# Fitting a minibinder to a tetratricopeptide repeat protein

A phenylalanine, with a leucine one helical turn away, stands out in the binding site of this tetratricopeptide repeat protein from Gemmatimonadota. The structures and binding effects described here were all computed, not measured.

Target sequence: MSTDRLATMRAMAAKQPNNALARFGLANELQKAGLLDEAATEFSAYLAMHDDEGNAWLRYADILHALGRHDEVRDAVTRGIDAAHRYGHSGLVAEFEERGY

Starting 94-residue minibinder: RRRRETRRERRRRKRRARRQELRDLRFMLPFARQYRRTTRRERRERRRRREEGGGEEEEEEAEDAALERLIAALEEALEEIVADMADRGVPPDQ

Structure prediction before any mutation:
């Protein structure tokens, strides 16, 4: 099922390349499939075009950490915490802090 | 050598992962449904203008089936998580 979902998400994103949510969906399926380099690319693209409330920043930070891209992890955490504060998501802020990146 | 994650720490980590998946699904499902709605509208408008659908109908059916499987999988995952959280006395929306 996950391979079929990934193929479907790739097709959806290809048909709507300027749709931020399509890129988020693709990034999510890529992460589940363990394709972390590709997932980081798609999360970065999504975050560049959408004012995320912090959830995708946390996912992005987790992926970057797993890839050993620690300078980028720090930036993602800072941006994610700022977004979570702006939207009042104190629980999400706590999740960033619990990571200890 | 290794201080392994305790059973309690593992349970907390798994609970957080389920909450993350719930948030993802609540974000993704409306998008997939909107994508289906938009795609169907565009195809109906094209068919009205031309009247003919020929071999393109088979490709469109395959795409629709894949999209329906995706939506069904997302709905099922959401229902499972909501049901699991209700059984544990945890509100789905936190």
């Amino acid at each position: 099922m996950s391979t079929d979902r990934l193929a479907t998400m790739r097709a959806m994103a290809a048909k709507q390349p300027n749709n931020a949510l399509a890129r988020f969906g693709l990034a999510n399926e890529l992460q589940k499939a363990g394709l972390l380099d590709e997932a980081a690319t798609e999360f970065s693209a999504y975050l560049a075009m959408h004012d995320d409330e912090g959830n995708a920043w946390l996912r992005y930070a987790d992926i970057l950490h797993a890839l050993g891209r620690h300078d980028e992890v720090r930036d993602a955490v800072t941006r994610g915490i700022d977004a979570a504060h702006r939207y009042g998501h104190s629980g999400l802020v706590a999740e960033f802090e619990e990571r200890g990146y | 050598r290794r201080r392994r994650e305790t059973r309690r720490e593992r349970r907390r980590r798994k609970r957080r992962a389920r909450r993350q998946e719930l948030r993802d699904l609540r974000f993704m499902l409306p998008f997939a449904r909107q994508y289906r709605r938009t795609t169907r509208r565009e195809r109906r408008e094209r068919r009205r203008r031309r009247e003919e659908g020929g071999g393109e109908e088979e490709e469109e059916e395959a795409e629709d089936a894949a999209l329906e499987r995706l939506i069904a999988a997302l709905e099922e995952a959401l229902e499972e998580i909501v049901a699991d959280m209700a059984d544990r006395g945890v509100p789905p929306d936190q």

The binder's first helix set F27, M28 and F31 against the hydrophobic patch around that pair, target F24 and L21. Binder R16, R23 and D24 formed salt bridges with target E98, E95 and R59, respectively. From the binder's second helix, L70 rested on target R5, T8 and M12.

## 1. A77->E

The change A77->E, in the second helix, was expected to enhance affinity. Alanine had no lasting partner, whereas the longer, negatively charged glutamate formed a salt bridge with target R5, the likely source of the gain. Binder R16 also ceased to sit near the like charge of target R99. This mutant became the current lead.

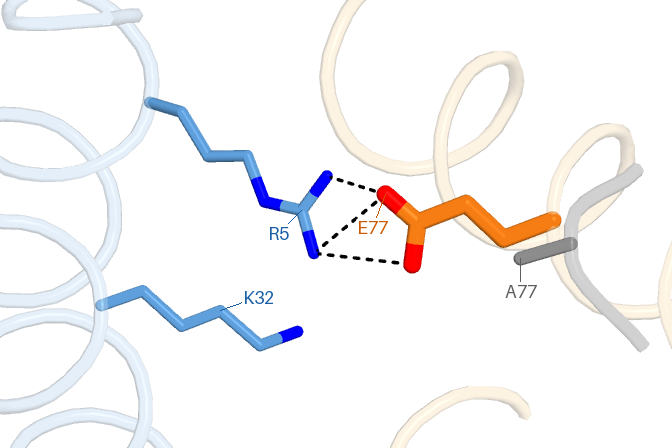
A77->E beside target R5 and K32, with the old side chain gray, the new one orange and target residues blue. The close-ups each come from a single predicted structure, whose polar contacts are dashed; the text follows the consensus of the predictions, so the two can differ.

## 2. A73->Y

One turn back, A73->Y was predicted to be harmful. Alanine had only grazed target R5. Tyrosine lay against it, but the bridge from binder E77 disappeared, suggesting that the ring displaced a more valuable charge pair. A73 stayed.

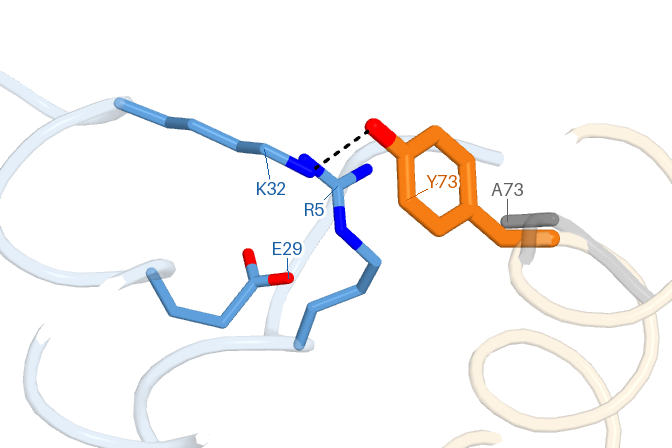
A73->Y with target R5, E29 and K32.

## 3. F31->L and Q94->N

With F31->L in the first helix and Q94->N at the C terminus, the modelled interaction got stronger. Phenylalanine had touched target M12, N19 and A22, while leucine settled on L21. Binder R23 gained contact with target N55, D24 hydrogen-bonded to target N28, and M28 traded target M9 for L21. Binder R16 lost its bridge to target E98, and F27 left target L21.

Position 94 had no stable contact either way, so a better fit at 31 seemed the likelier cause, though neither change was tested alone. Both were carried forward.

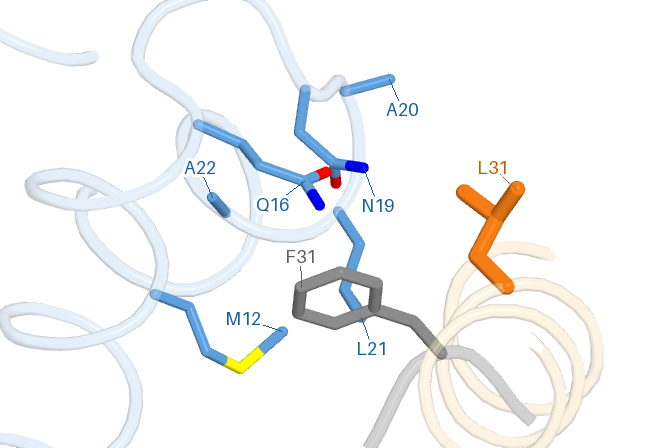
F31->L among target M12, N19, L21 and A22.

## 4. R19->W and P30->R

Together, R19->W and P30->R were expected to reduce affinity greatly. Neither first-helix position engaged the target steadily, before or after, yet binder D24 lost its hydrogen bond to target N28 and M28 left target L21. Replacing proline may have altered the helix's shape, but the contacts did not explain so large a drop. The pair was discarded.

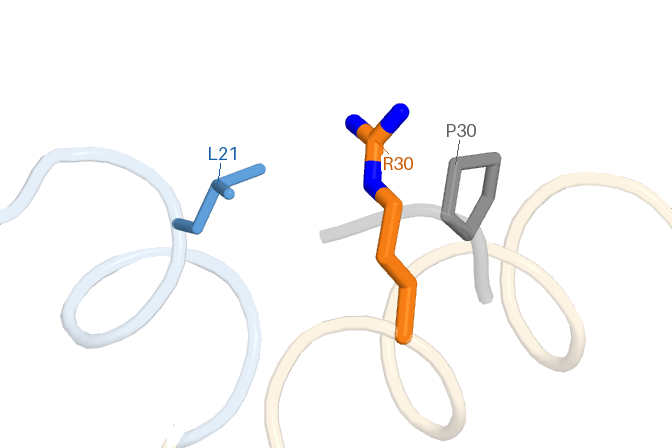
P30->R with target L21.

## 5. R12->Y, D24->F and A73->Y

Combining R12->Y, D24->F and A73->Y made the modelled interaction much weaker. Binder D24 had touched target F24, hydrogen-bonded to N28 and N55, and paired with R59. Phenylalanine, unable to make those polar bonds, lay against target G25 and N28. Binder Y12 brushed target E95, and Y73 again met target R5.

The binder shifted, and its R23 lost target N55 and E95. New hydrophobic contacts from binder F27 and M28 apparently could not replace the polar network, although no single change could be blamed. The current lead stood.

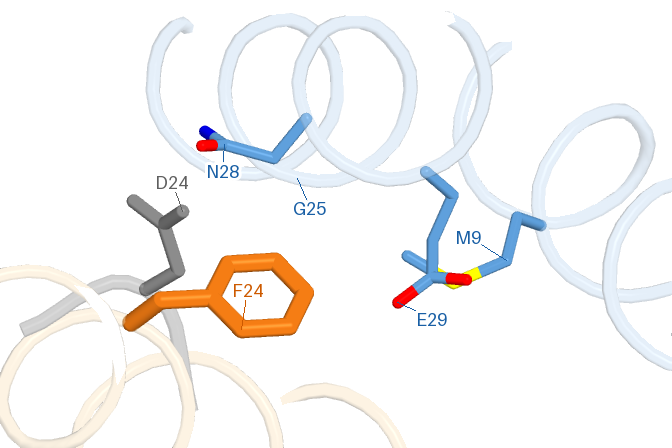
D24->F near target G25 and N28, with the old binder superimposed on the new pose.

## 6. R12->Y, Q20->L and L74->Q

The mutant carrying R12->Y, Q20->L and L74->Q was expected to reduce affinity. Binder Q20 had rested on target L58 and R59, whereas leucine met N55. Binder Y12 skimmed target G91, and position 74 remained marginal to target R5. In the shifted pose, binder R16 took over target N55 and E95 from R23, and binder D24 lost its hydrogen bond to N55. That was apparently a poor exchange, and nothing was kept.

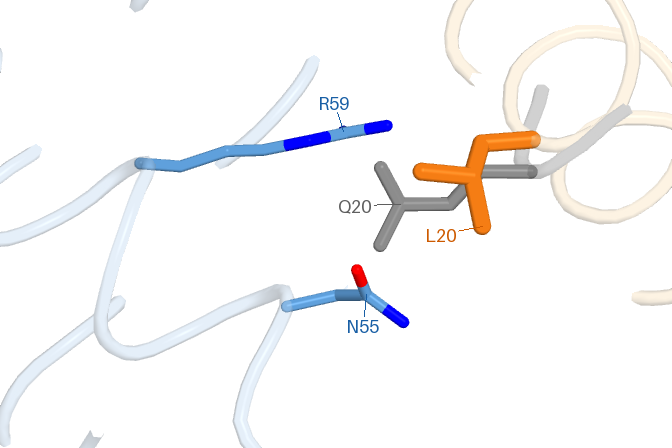
Q20->L with target N55 and R59, the old binder overlaid on the new pose.

## 7. L70->Y and E77->Y

L70->Y and E77->Y, both in the second helix, were predicted to be very harmful. The mutant could not be placed reliably, so its contacts were unknown. Leucine had fitted against target R5 and M9, and glutamate had paired with R5. Crowding, loss of charge or both could have been responsible. Neither tyrosine was retained.

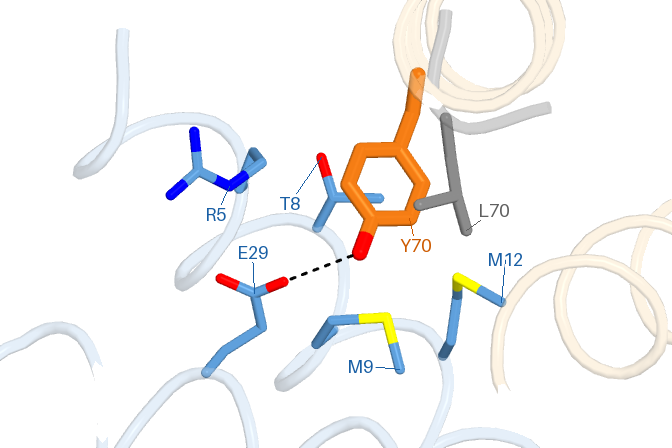
L70->Y with target R5, T8, M9 and M12.

## 8. R12->K

The conservative R12->K was predicted to be harmless, with no clear benefit. Arginine had no steady partner and lysine merely brushed target E98, as might be expected at the interface's edge. The current lead kept R12.

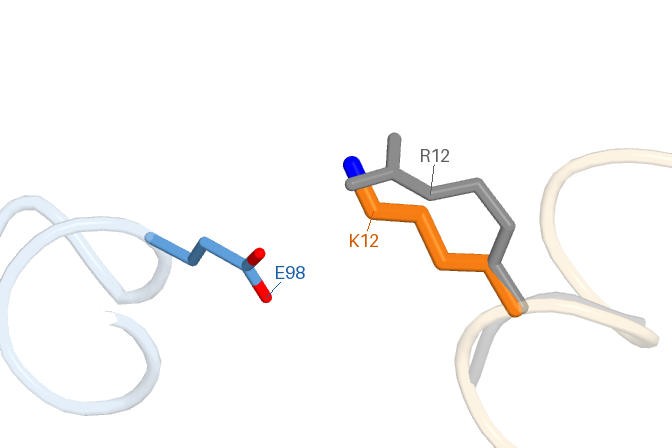
R12->K near target E98, with the old binder superimposed on the new pose.

## 9. M28->S and A66->L

After M28->S and A66->L, the modelled interaction got far weaker, and no trustworthy arrangement emerged. Methionine had covered target L21 and F24, which small, polar serine would struggle to do. Binder A66 had just reached target T8, where leucine might have been crowded. These effects could not be separated, and both changes were dropped.

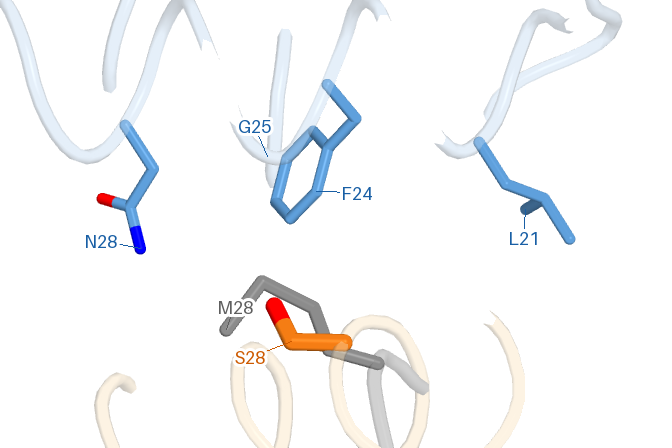
M28->S with target L21, F24, G25 and N28.

## 10. D24->E, L70->Y and A73->I

A large reduction in affinity was expected from D24->E, L70->Y and A73->I. The binder's placement was again uncertain. Glutamate kept the charge suited to target R59 but added length, while the other changes added bulk near target R5. Both mutants containing L70->Y had now lost a reliable pose, which cast suspicion on it without isolating it. The current lead was unchanged.

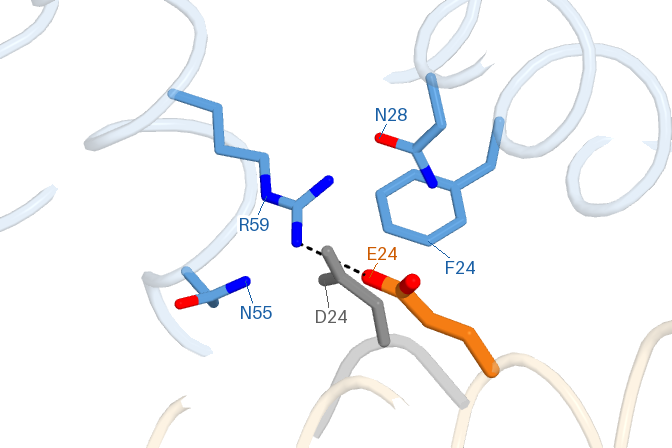
D24->E with target F24, N28, N55 and R59.

## 11. R16->E

Reversing a first-helix charge with R16->E was predicted to be strongly harmful. Arginine had made only glancing contact with target E95 and E98, but glutamate put a negative charge beside both. Repulsion was the probable cause, since charges act without close packing. A new contact between binder L70 and target T8 did not compensate, and R16 stayed.

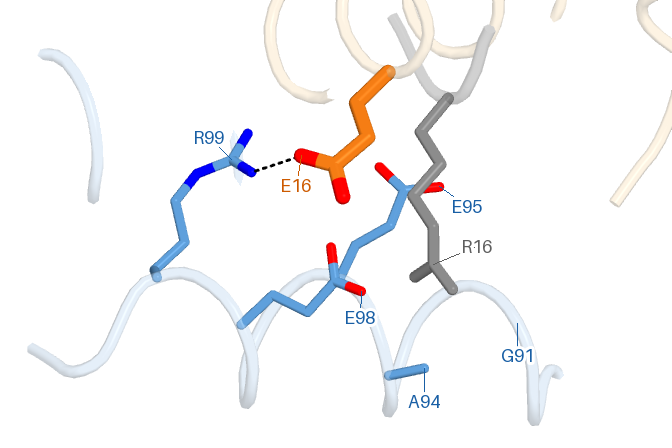
R16->E near target E95, E98 and R99.

## 12. R8->A, F27->Q and Y35->R

The first-helix changes R8->A, F27->Q and Y35->R were predicted to be helpful. Binder F27 had leaned on target F24 and Y46. Glutamine still touched F24 and hydrogen-bonded to target Y46, D52 and N55, suggesting that an amide suited this polar rim better than a ring.

Binder position 8 had no steady contact either way, while R35 only skimmed target Q16, N19 and L21, giving up tyrosine's packing against M12 and Q16. Binder R23 drew against target L92 and E95, M28 reached target G25, and R69 lost its bridge to target D4. All three changes entered the current lead, their separate contributions unresolved.

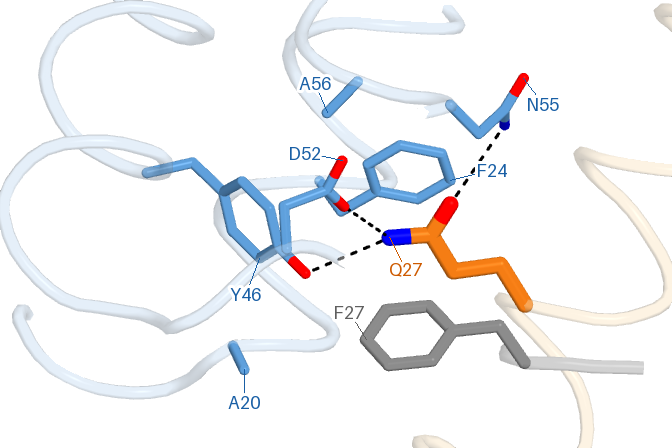
F27->Q among target F24, Y46, D52 and N55.

## 13. D24->N

D24->N weakened the modelled interaction. Aspartate had hydrogen-bonded to target N55 and formed a salt bridge with R59. Asparagine touched both and hydrogen-bonded to R59, but the pose moved, loosening binder R23 from target L92 and E95, and Q27 from target F24. Because the two side chains are similar in size, the missing charge probably mattered. D24 was retained.

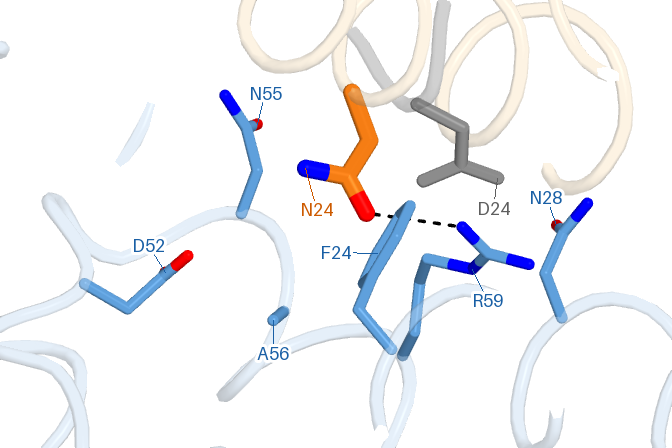
D24->N with target F24, N55 and R59.

## 14. R23->N, Q27->L and L31->F

Introducing R23->N, Q27->L and L31->F was expected to reduce affinity. The short asparagine lost arginine's contacts with target N55, L92 and E95, including the salt bridge. Leucine could not make glutamine's hydrogen bonds and scarcely reached target L21. With the binder repositioned, its F31 spread over target M12, N19, L21 and A22, where leucine had touched A20 and L21. The broader packing seemingly failed to repay the polar losses, and the mutant was set aside.

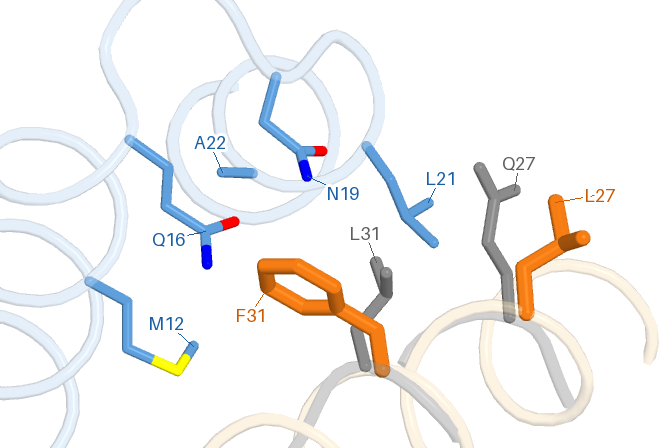
L31->F and Q27->L with target M12, N19, L21 and A22, the old binder overlaid on the new pose.

## 15. L25->A

Trimming the first helix with L25->A left predicted affinity about the same. Neither side chain contacted the target consistently, and binder R23's looser packing against target E95 had no evident cost. The current lead kept L25.

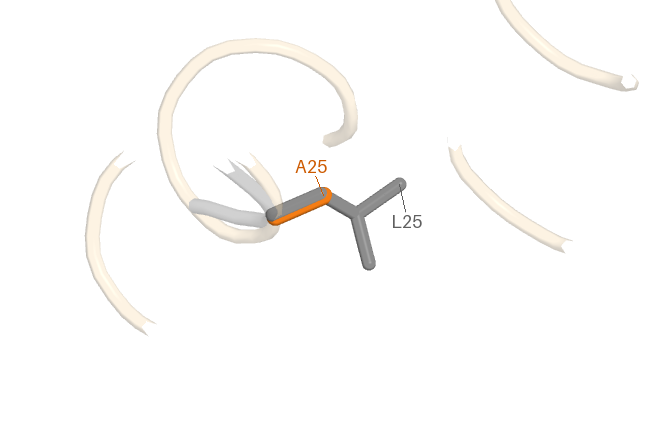
L25->A, with no target residue near enough to draw.

## 16. A32->V

A32->V was expected to reduce affinity sharply. Alanine had nestled against target L21, but valine made no lasting contact. Binder L31 also lost target A20, L70 lost target L21, and R23 loosened from target E95. The branched side chain, bulkier and less comfortable in a helix, probably disturbed a close fit involving both binder helices. A32 stayed.

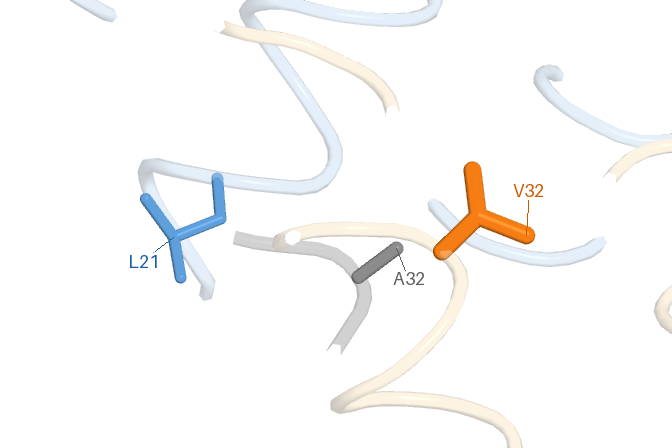
A32->V beside target L21.

## The resulting design and the target's preferences

Mutant 12 was the best overall, carrying R8->A, F27->Q, F31->L, Y35->R, A77->E and Q94->N. Its interface was confidently modelled and predicted to be far better than the starting one.

Final sequence: RRRRETRAERRRRKRRARRQELRDLRQMLPLARQRRRTTRRERRERRRRREEGGGEEEEEEAEDAALERLIAALEEELEEIVADMADRGVPPDN

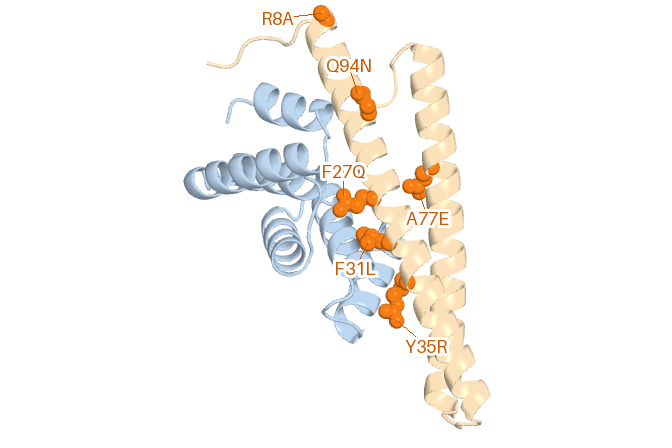
The final complex, with the target pale blue, the binder pale orange and side chains that differ from the start as orange spheres.

The predictions favored closely fitting hydrophobic side chains around target L21 and F24: methionine at binder position 28, leucines at 31 and 70, and a small alanine at 32. Around these they favored matched polar groups, with binder D24 facing target R59, E77 facing target R5, and R16 and R23 facing target E98 and E95. Binder Q27 supplied hydrogen bonds to target Y46, D52 and N55. Single changes supported the choices at 16, 24, 32 and 77, while the others rested on contacts and combined changes.

On the binder, the predictions argued against an acid at 16, loss of the charge at 24, valine at 32 and tyrosine at 73, and less certainly against serine at 28 or tyrosine at 70.